# A helical minibinder against a group-specific protein from the Terrabacteria group

The binder covers a mixed surface on its target, a group-specific protein from the Terrabacteria group. Short stretches of helix and neighboring loops present leucines, prolines, a histidine and a phenylalanine, with charged side chains among them.

Target sequence: MTQYVYHRVPTQMQGNVLYPLNTLRQVFPSIYAAQVQKYKGRELILERLIPSLHCLWNDVLHLTPVHPRQLQKALVEAGFDVKGWQWFQIDPAVAEFTPENTTIYLYSPDKRDSGNFDKPLADFVPFSRERLAEVEELPAATRRYYRQMKEEGKRPLLFHLVPHILHRGNINVQNVAIINV

Starting binder, 72 residues: SESFEELKKSKQFNLLQKGLRKFGVRKVLKAIKKDDPDPKELKNLLKYAGYKSLKDAKKDKYFKAFLRYFFQ

Predicted starting complex, target first:
Amino acid sequence: MTQYVYHRVPTQMQGNVLYPLNTLRQVFPSIYAAQVQKYKGRELILERLIPSLHCLWNDVLHLTPVHPRQLQKALVEAGFDVKGWQWFQIDPAVAEFTPENTTIYLYSPDKRDSGNFDKPLADFVPFSRERLAEVEELPAATRRYYRQMKEEGKRPLLFHLVPHILHRGNINVQNVAIINV
Amino acid sequence: SESFEELKKSKQFNLLQKGLRKFGVRKVLKAIKKDDPDPKELKNLLKYAGYKSLKDAKKDKYFKAFLRYFFQ
Repeated sequence: MTQYVYHRVPTQMQGNVLYPLNTLRQVFPSIYAAQVQKYKGRELILERLIPSLHCLWNDVLHLTPVHPRQLQKALVEAGFDVKGWQWFQIDPAVAEFTPENTTIYLYSPDKRDSGNFDKPLADFVPFSRERLAEVEELPAATRRYYRQMKEEGKRPLLFHLVPHILHRGNINVQNVAIINV
Repeated sequence: SESFEELKKSKQFNLLQKGLRKFGVRKVLKAIKKDDPDPKELKNLLKYAGYKSLKDAKKDKYFKAFLRYFFQ
């Protein structure tokens, strides 16, 4: 039984290693400067803690358990134009995922704005193959969100309401398959 | 007694988290886990949060809640 996690192929990738954003700051500062711009207007996210991994939100790689074709199909069905996507298809075993270095971030049903931008420990479950299997399907709520965004004339956040696979580490992608959707 | 959720909303808990980000999340938490008061990063956090020592901090209910947030 082979389960994968997925990461977009970056447009500005140097070498064959995926780095967490905060690691890029040290290794390739110019690439970091370009990529961190996505947090303009949302700078508090740069300070968000991952309590189970003892690190910041951007000290980890963010991967999706959802096959990119599910994402592509849902966006197209909602009326968005999805152009040639390339994704790394990463085997967690090859990338050495363990419960100590990898957690699954779940969306809490109680995500009311209380002024607390840090996510509770209960939103993070240790990585396991069993837990990964439970979050492989694109949520129905995410499909509804894409349709709502199209109706409102807004660009959707791709992973809204989708669990994240959070990995504290680098991933060598030299021998990782790339899928085109 | 205050619940864990109420303690997490306190000014002292938030000050501890600010200190943690300021002085290094992993380095500070590693020193706490080892019960090692010597690393500068931990000493800086304790001073920032108003504790005289790690021993004194470990008696405080807000520091206990702070540890529970990361170590449970």

All structures here are models, and every effect on binding is computed rather than measured. Each variant is built from the best design so far, called the template. Edits always refer to binder residues.

## Helices 2 and 3 and the neighboring charges

The Arg21Gln + Arg26Glu variant is predicted to bind far more weakly than the starting design. Binder Arg21 forms a salt bridge with target Asp118, hydrogen-bonds to the backbone of Glu47 and lies against Leu49 and Phe117. Binder Arg26 sits near a like charge, target Arg168. The variant has no reliable pose. Losing the salt bridge may outweigh any benefit of reversing the charge at 26, but the edits cannot be separated.

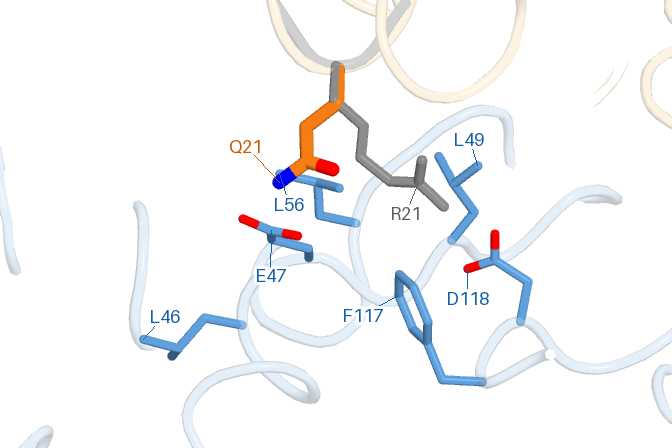
Arg21Gln, laid onto the earlier pose near target Glu47, Leu49, Phe117 and Asp118, with the old side chain gray, the new one orange and target residues blue. Only one of the repeated predictions is pictured each time, with dashes for its possible hydrogen bonds; only those that persist from model to model count as bonds in the text.

Arg21Asn + Arg68Met appears highly unfavorable to predicted binding. Binder Arg68, in helix 6, only grazes target Leu121, and the variant cannot be placed with confidence. As before, a shorter, neutral amide replaces Arg21, which suggests that its reach or charge matters.

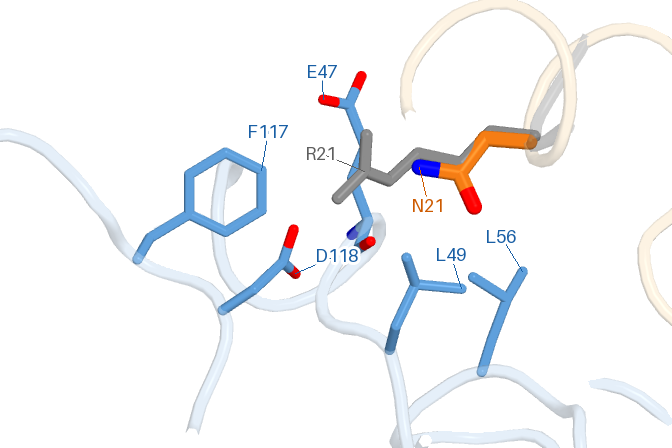
Arg21Asn, laid onto the earlier pose near target Glu47, Leu49, Phe117 and Asp118.

Val25Phe falls far below the template in the predictions. Binder Val25, in helix 3, nestles against target Leu49, His54, Cys55 and Leu56. This edit alone leaves no dependable pose, probably because an aromatic ring is too bulky for the space that valine fills.

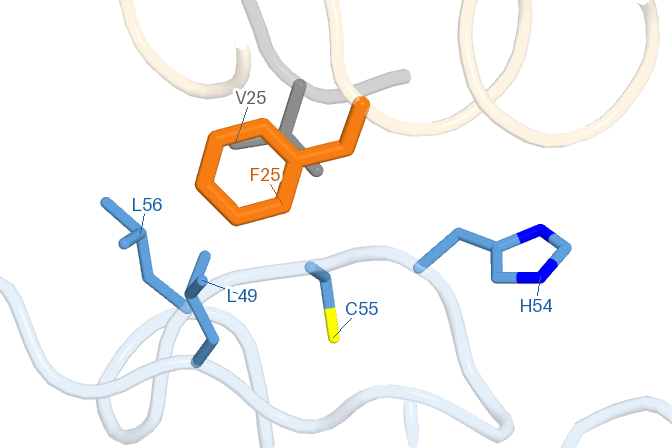
Val25Phe beside target Leu49, His54, Cys55 and Leu56.

Lys8His + Gln17Arg gives a computed gain in affinity and becomes the template. In helix 1, Lys8 has no steady partner, whereas His8 hydrogen-bonds to target Asp118. In helix 2, Gln17 touches only target Leu49, while Arg17 also reaches Glu47 and Phe117 and forms a salt bridge with Asp118. Both edits thus offer donors to the same carboxylate, and either may contribute.

The surrounding contacts shift too. Binder Phe4 meets target Pro120, Lys18 pairs with target Glu47, and Leu20 rests on target Leu49. Binder Arg21 gives up its backbone hydrogen bond and its contact with that leucine.

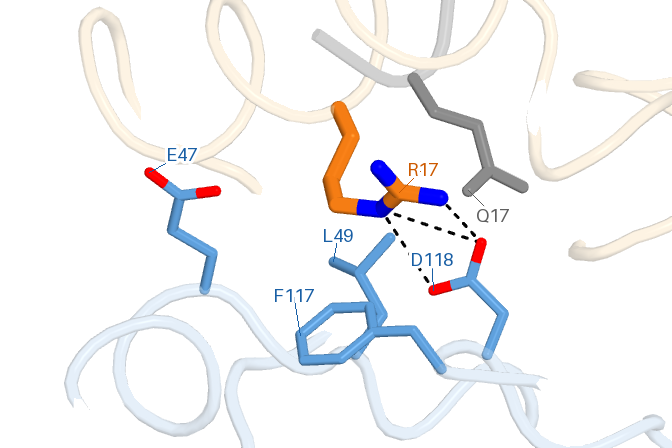
Gln17Arg beside target Glu47, Leu49, Phe117 and Asp118.

With Phe13Leu + Arg26Ala in the sequence, affinity is expected to be lower. Binder Phe13 brushes target Asp118, while Leu13 has no steady contact. In this template, Arg26 hydrogen-bonds to the backbone of target Leu53 and lies against His54 and Arg168; alanine scarcely reaches the latter residues. Binder His8 gains target Phe117, but Phe4 and Arg17 lose packing, so the cost may be spread across the interface.

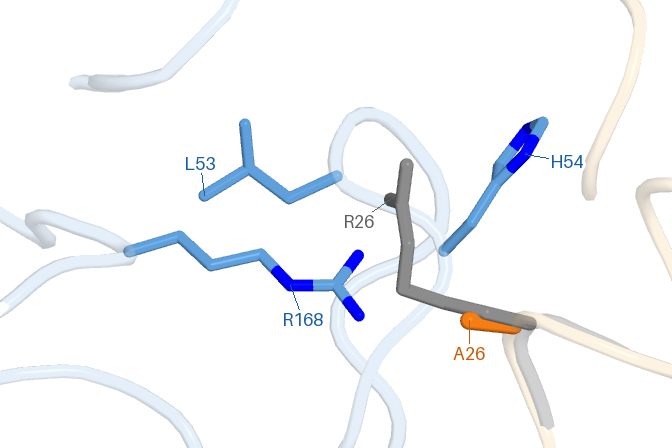
Arg26Ala beside target Leu53, His54 and Arg168.

## Helix 6 and the supporting positions

The Phe70Leu + Gln72Leu variant looks like a large step backward in the models. Binder Phe70 rests on target Leu49, Pro51 and His54, with a backbone hydrogen bond to the histidine, and the terminal Gln72 touches target Leu121. No convincing pose emerges. Leucine may be unable to cover the surface that the flat ring does, although the terminal edit could share responsibility.

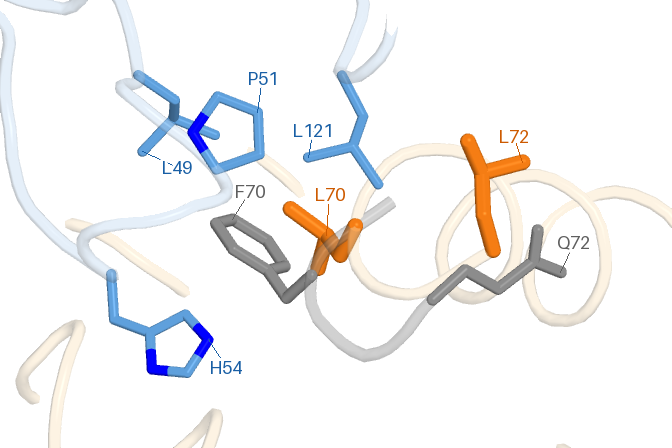
Phe70Leu + Gln72Leu beside target Leu49, Pro51, His54 and Leu121.

Built from the same template, Arg17His + Tyr69Trp is predicted to be a much weaker binder. Binder Tyr69 lies against target Leu49, Pro51 and Pro120 and hydrogen-bonds to the backbone of Lys119. The variant's placement is uncertain. Tryptophan is larger and lacks the hydroxyl, while a short, mostly neutral histidine is unlikely to preserve the salt bridge from Arg17 to target Asp118.

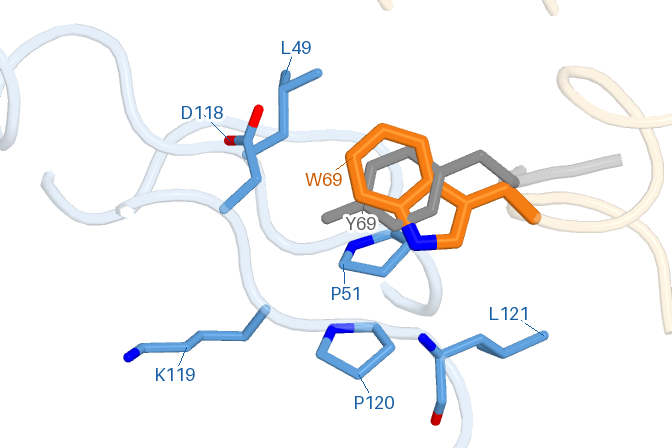
Tyr69Trp beside target Leu49, Pro51, Lys119 and Pro120.

Glu5Ala + Phe13Val seems strongly detrimental to modeled binding. Binder Glu5 touches target Asn116 and Phe13 only skims target Asp118, yet the variant has no reliable pose. Such light contacts do not explain the result. Both variants that shrink Phe13 fare worse, so its ring might support the binder's own fold.

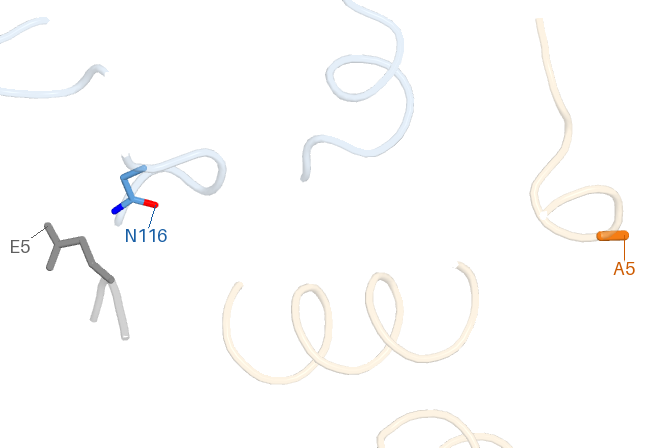
Glu5Ala, laid onto the earlier pose near target Asn116.

## Helices 1 and 2 around target Glu47 and Phe117

Lys18Leu underperforms the template in predicted binding. The salt bridge from binder Lys18 to target Glu47 gives way to a glancing contact. Binder His8 also loses its hydrogen bond, and Arg17 and Leu20 lose some packing. Since the edit stands alone, it suggests that this charge pair helps to seat the neighboring residues.

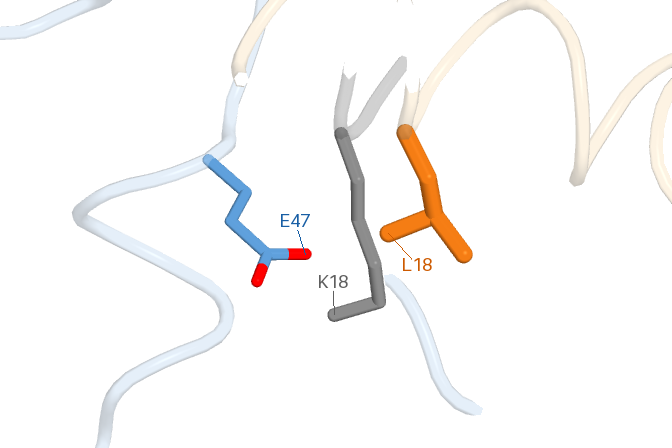
Lys18Leu beside target Glu47.

Lys9Met brings a computed rise in affinity and is carried forward. Binder Lys9 has no lasting contact, whereas Met9 settles against target Phe117 as Arg17 leaves that ring. A flexible, nonpolar side chain plausibly suits the aromatic surface better than a charged one, and here the gain belongs to a single edit.

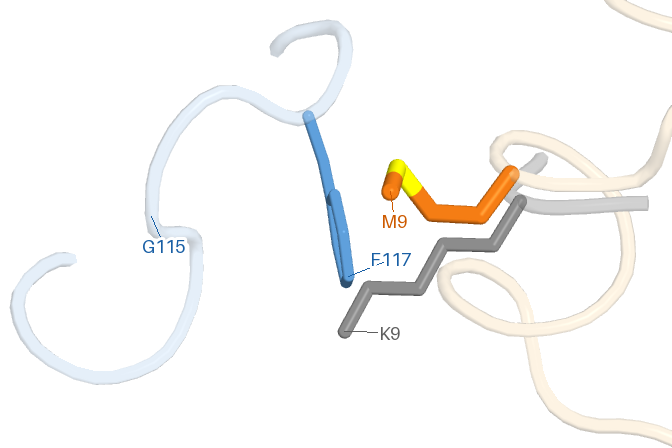
Lys9Met beside target Gly115 and Phe117.

Once Arg17Tyr + Gln72Asn is introduced, affinity is expected to be far lower. In the template, Arg17 still lies on target Glu47 and Leu49 and pairs with Asp118, while Gln72 touches target Leu121. The variant finds no trustworthy pose. Tyrosine cannot supply the positive charge, which fits the result with histidine, though shortening residue 72 may also matter.

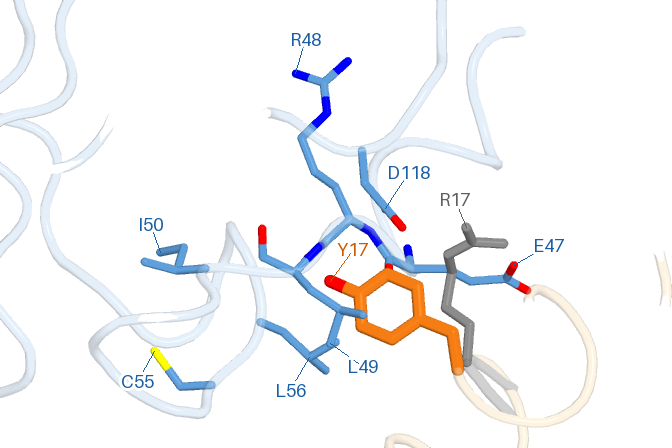
Arg17Tyr, laid onto the earlier pose near target Glu47, Leu49 and Asp118.

## The flanks of the central patch

Glu5Ile + Arg26Phe looks like a major setback in the models. Binder Glu5 now touches target Phe117, but Ile5 has no steady partner. Phe26 keeps contact with target Arg168 while losing His54 and the hydrogen bond to the Leu53 backbone. Binder Arg21 takes over the salt bridge to target Glu47 from Lys18. The added hydrophobicity apparently fails to replace the lost interactions.

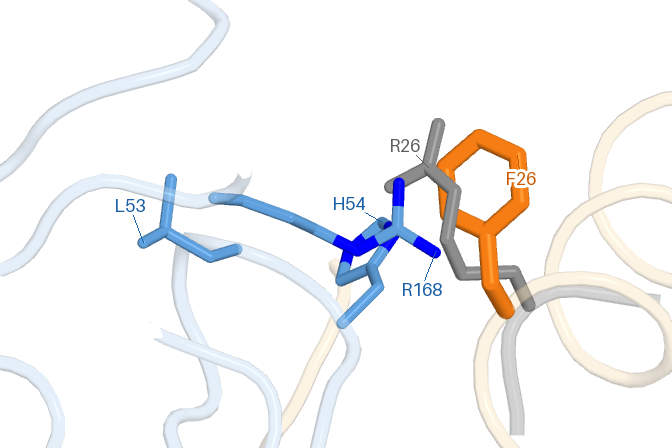
Arg26Phe beside target Leu53, His54 and Arg168.

The His8Met + Arg21Tyr variant is predicted to bind far more weakly. In the template, His8 hydrogen-bonds to target Asp118, and Arg21 lies along target Leu46, Glu47 and Leu56. The variant adopts a different pose: Met8 meets target Pro109 and Leu161, while Tyr21 meets target Leu106 and Val135 and makes a backbone hydrogen bond with Arg131. These contacts probably reflect the loss of the original fit.

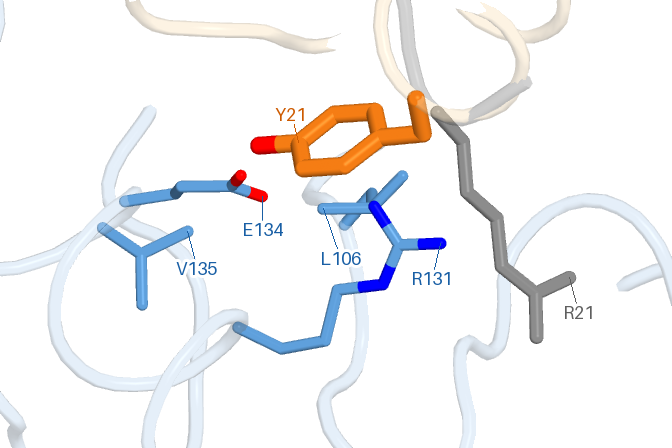
Arg21Tyr, with the old binder laid onto the new pose, near target Leu106, Arg131, Glu134 and Val135.

Arg26Gln + Ser53Asn appears favorable to predicted binding and becomes the template. Gln26 only brushes target Leu53, His54 and Arg168, giving up the backbone hydrogen bond but removing the like-charge pairing. Binder position 53, in a loop, has no steady contact before or after. Binder Val25 loses target Leu49, and Tyr69 loses target Pro120.

Relief of repulsion may help, but it cannot be the whole explanation, since the variants with glutamate, alanine or phenylalanine at 26 all fare worse. Each carries a second edit, and the contacts leave this gain largely unexplained.

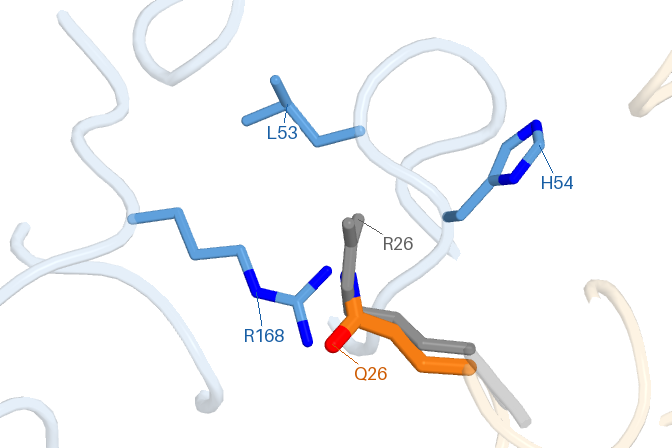
Arg26Gln beside target Leu53, His54 and Arg168.

Lys18Tyr + Phe70Tyr stands far below the template in predicted binding. The first edit removes the charge that pairs with target Glu47, and the second adds a hydroxyl to the ring resting on target Leu49, Pro51 and His54. No pose is well defined. Losing the salt bridge fits the result with Lys18Leu, and burying a polar group may add to the cost.

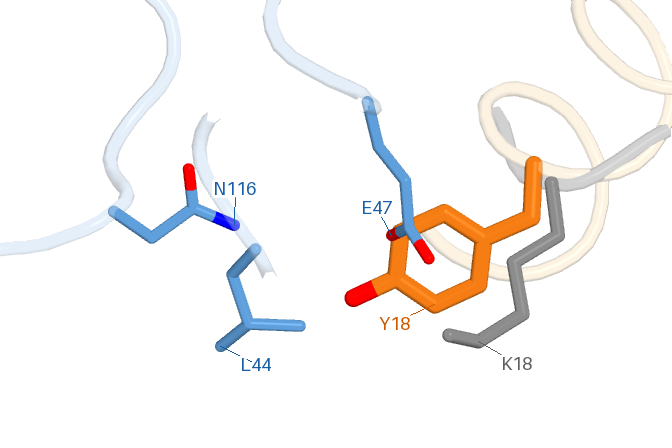
Lys18Tyr, laid onto the earlier pose near target Leu44, Glu47 and Asn116.

## What the target wants from a binder

The best design carries Lys8His + Lys9Met + Gln17Arg + Arg26Gln + Ser53Asn. It is predicted to bind far better than the starting design, with a confidently modeled interface.

Final binder: SESFEELHMSKQFNLLRKGLRKFGVQKVLKAIKKDDPDPKELKNLLKYAGYKNLKDAKKDKYFKAFLRYFFQ

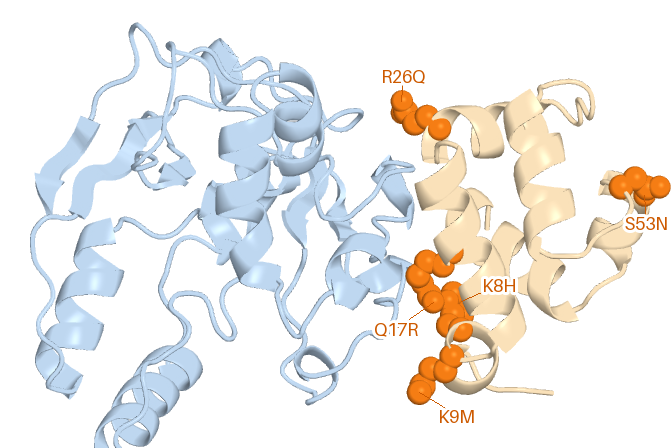
The final complex, with the target pale blue, the binder pale orange and side chains that differ from the start shown as orange spheres.

The predictions favor close nonpolar packing over target Leu49, Pro51 and His54 through Leu56. Binder Leu20, Val25, Leu29, Tyr69, Phe70 and Phe71 provide it, with a compact side chain preferred at 25 and the original rings best retained at 69 and 70. Nearby, Met9 offers a nonpolar partner to target Phe117, and Phe4 covers target Pro120.

Around this patch, the models favor positive charges and hydrogen-bond donors facing the target's acids: binder Arg17 and His8 at Asp118, Lys18 at Glu47, and the long Arg21 alongside. Neutral, polar glutamine is a tentative choice at 26, near target Arg168. The changes to avoid are added bulk at 25, loss of charge at 17 or 18 and, on the less direct evidence of paired edits, replacement of Glu5, Phe13, Arg21, Tyr69, Phe70 or Gln72.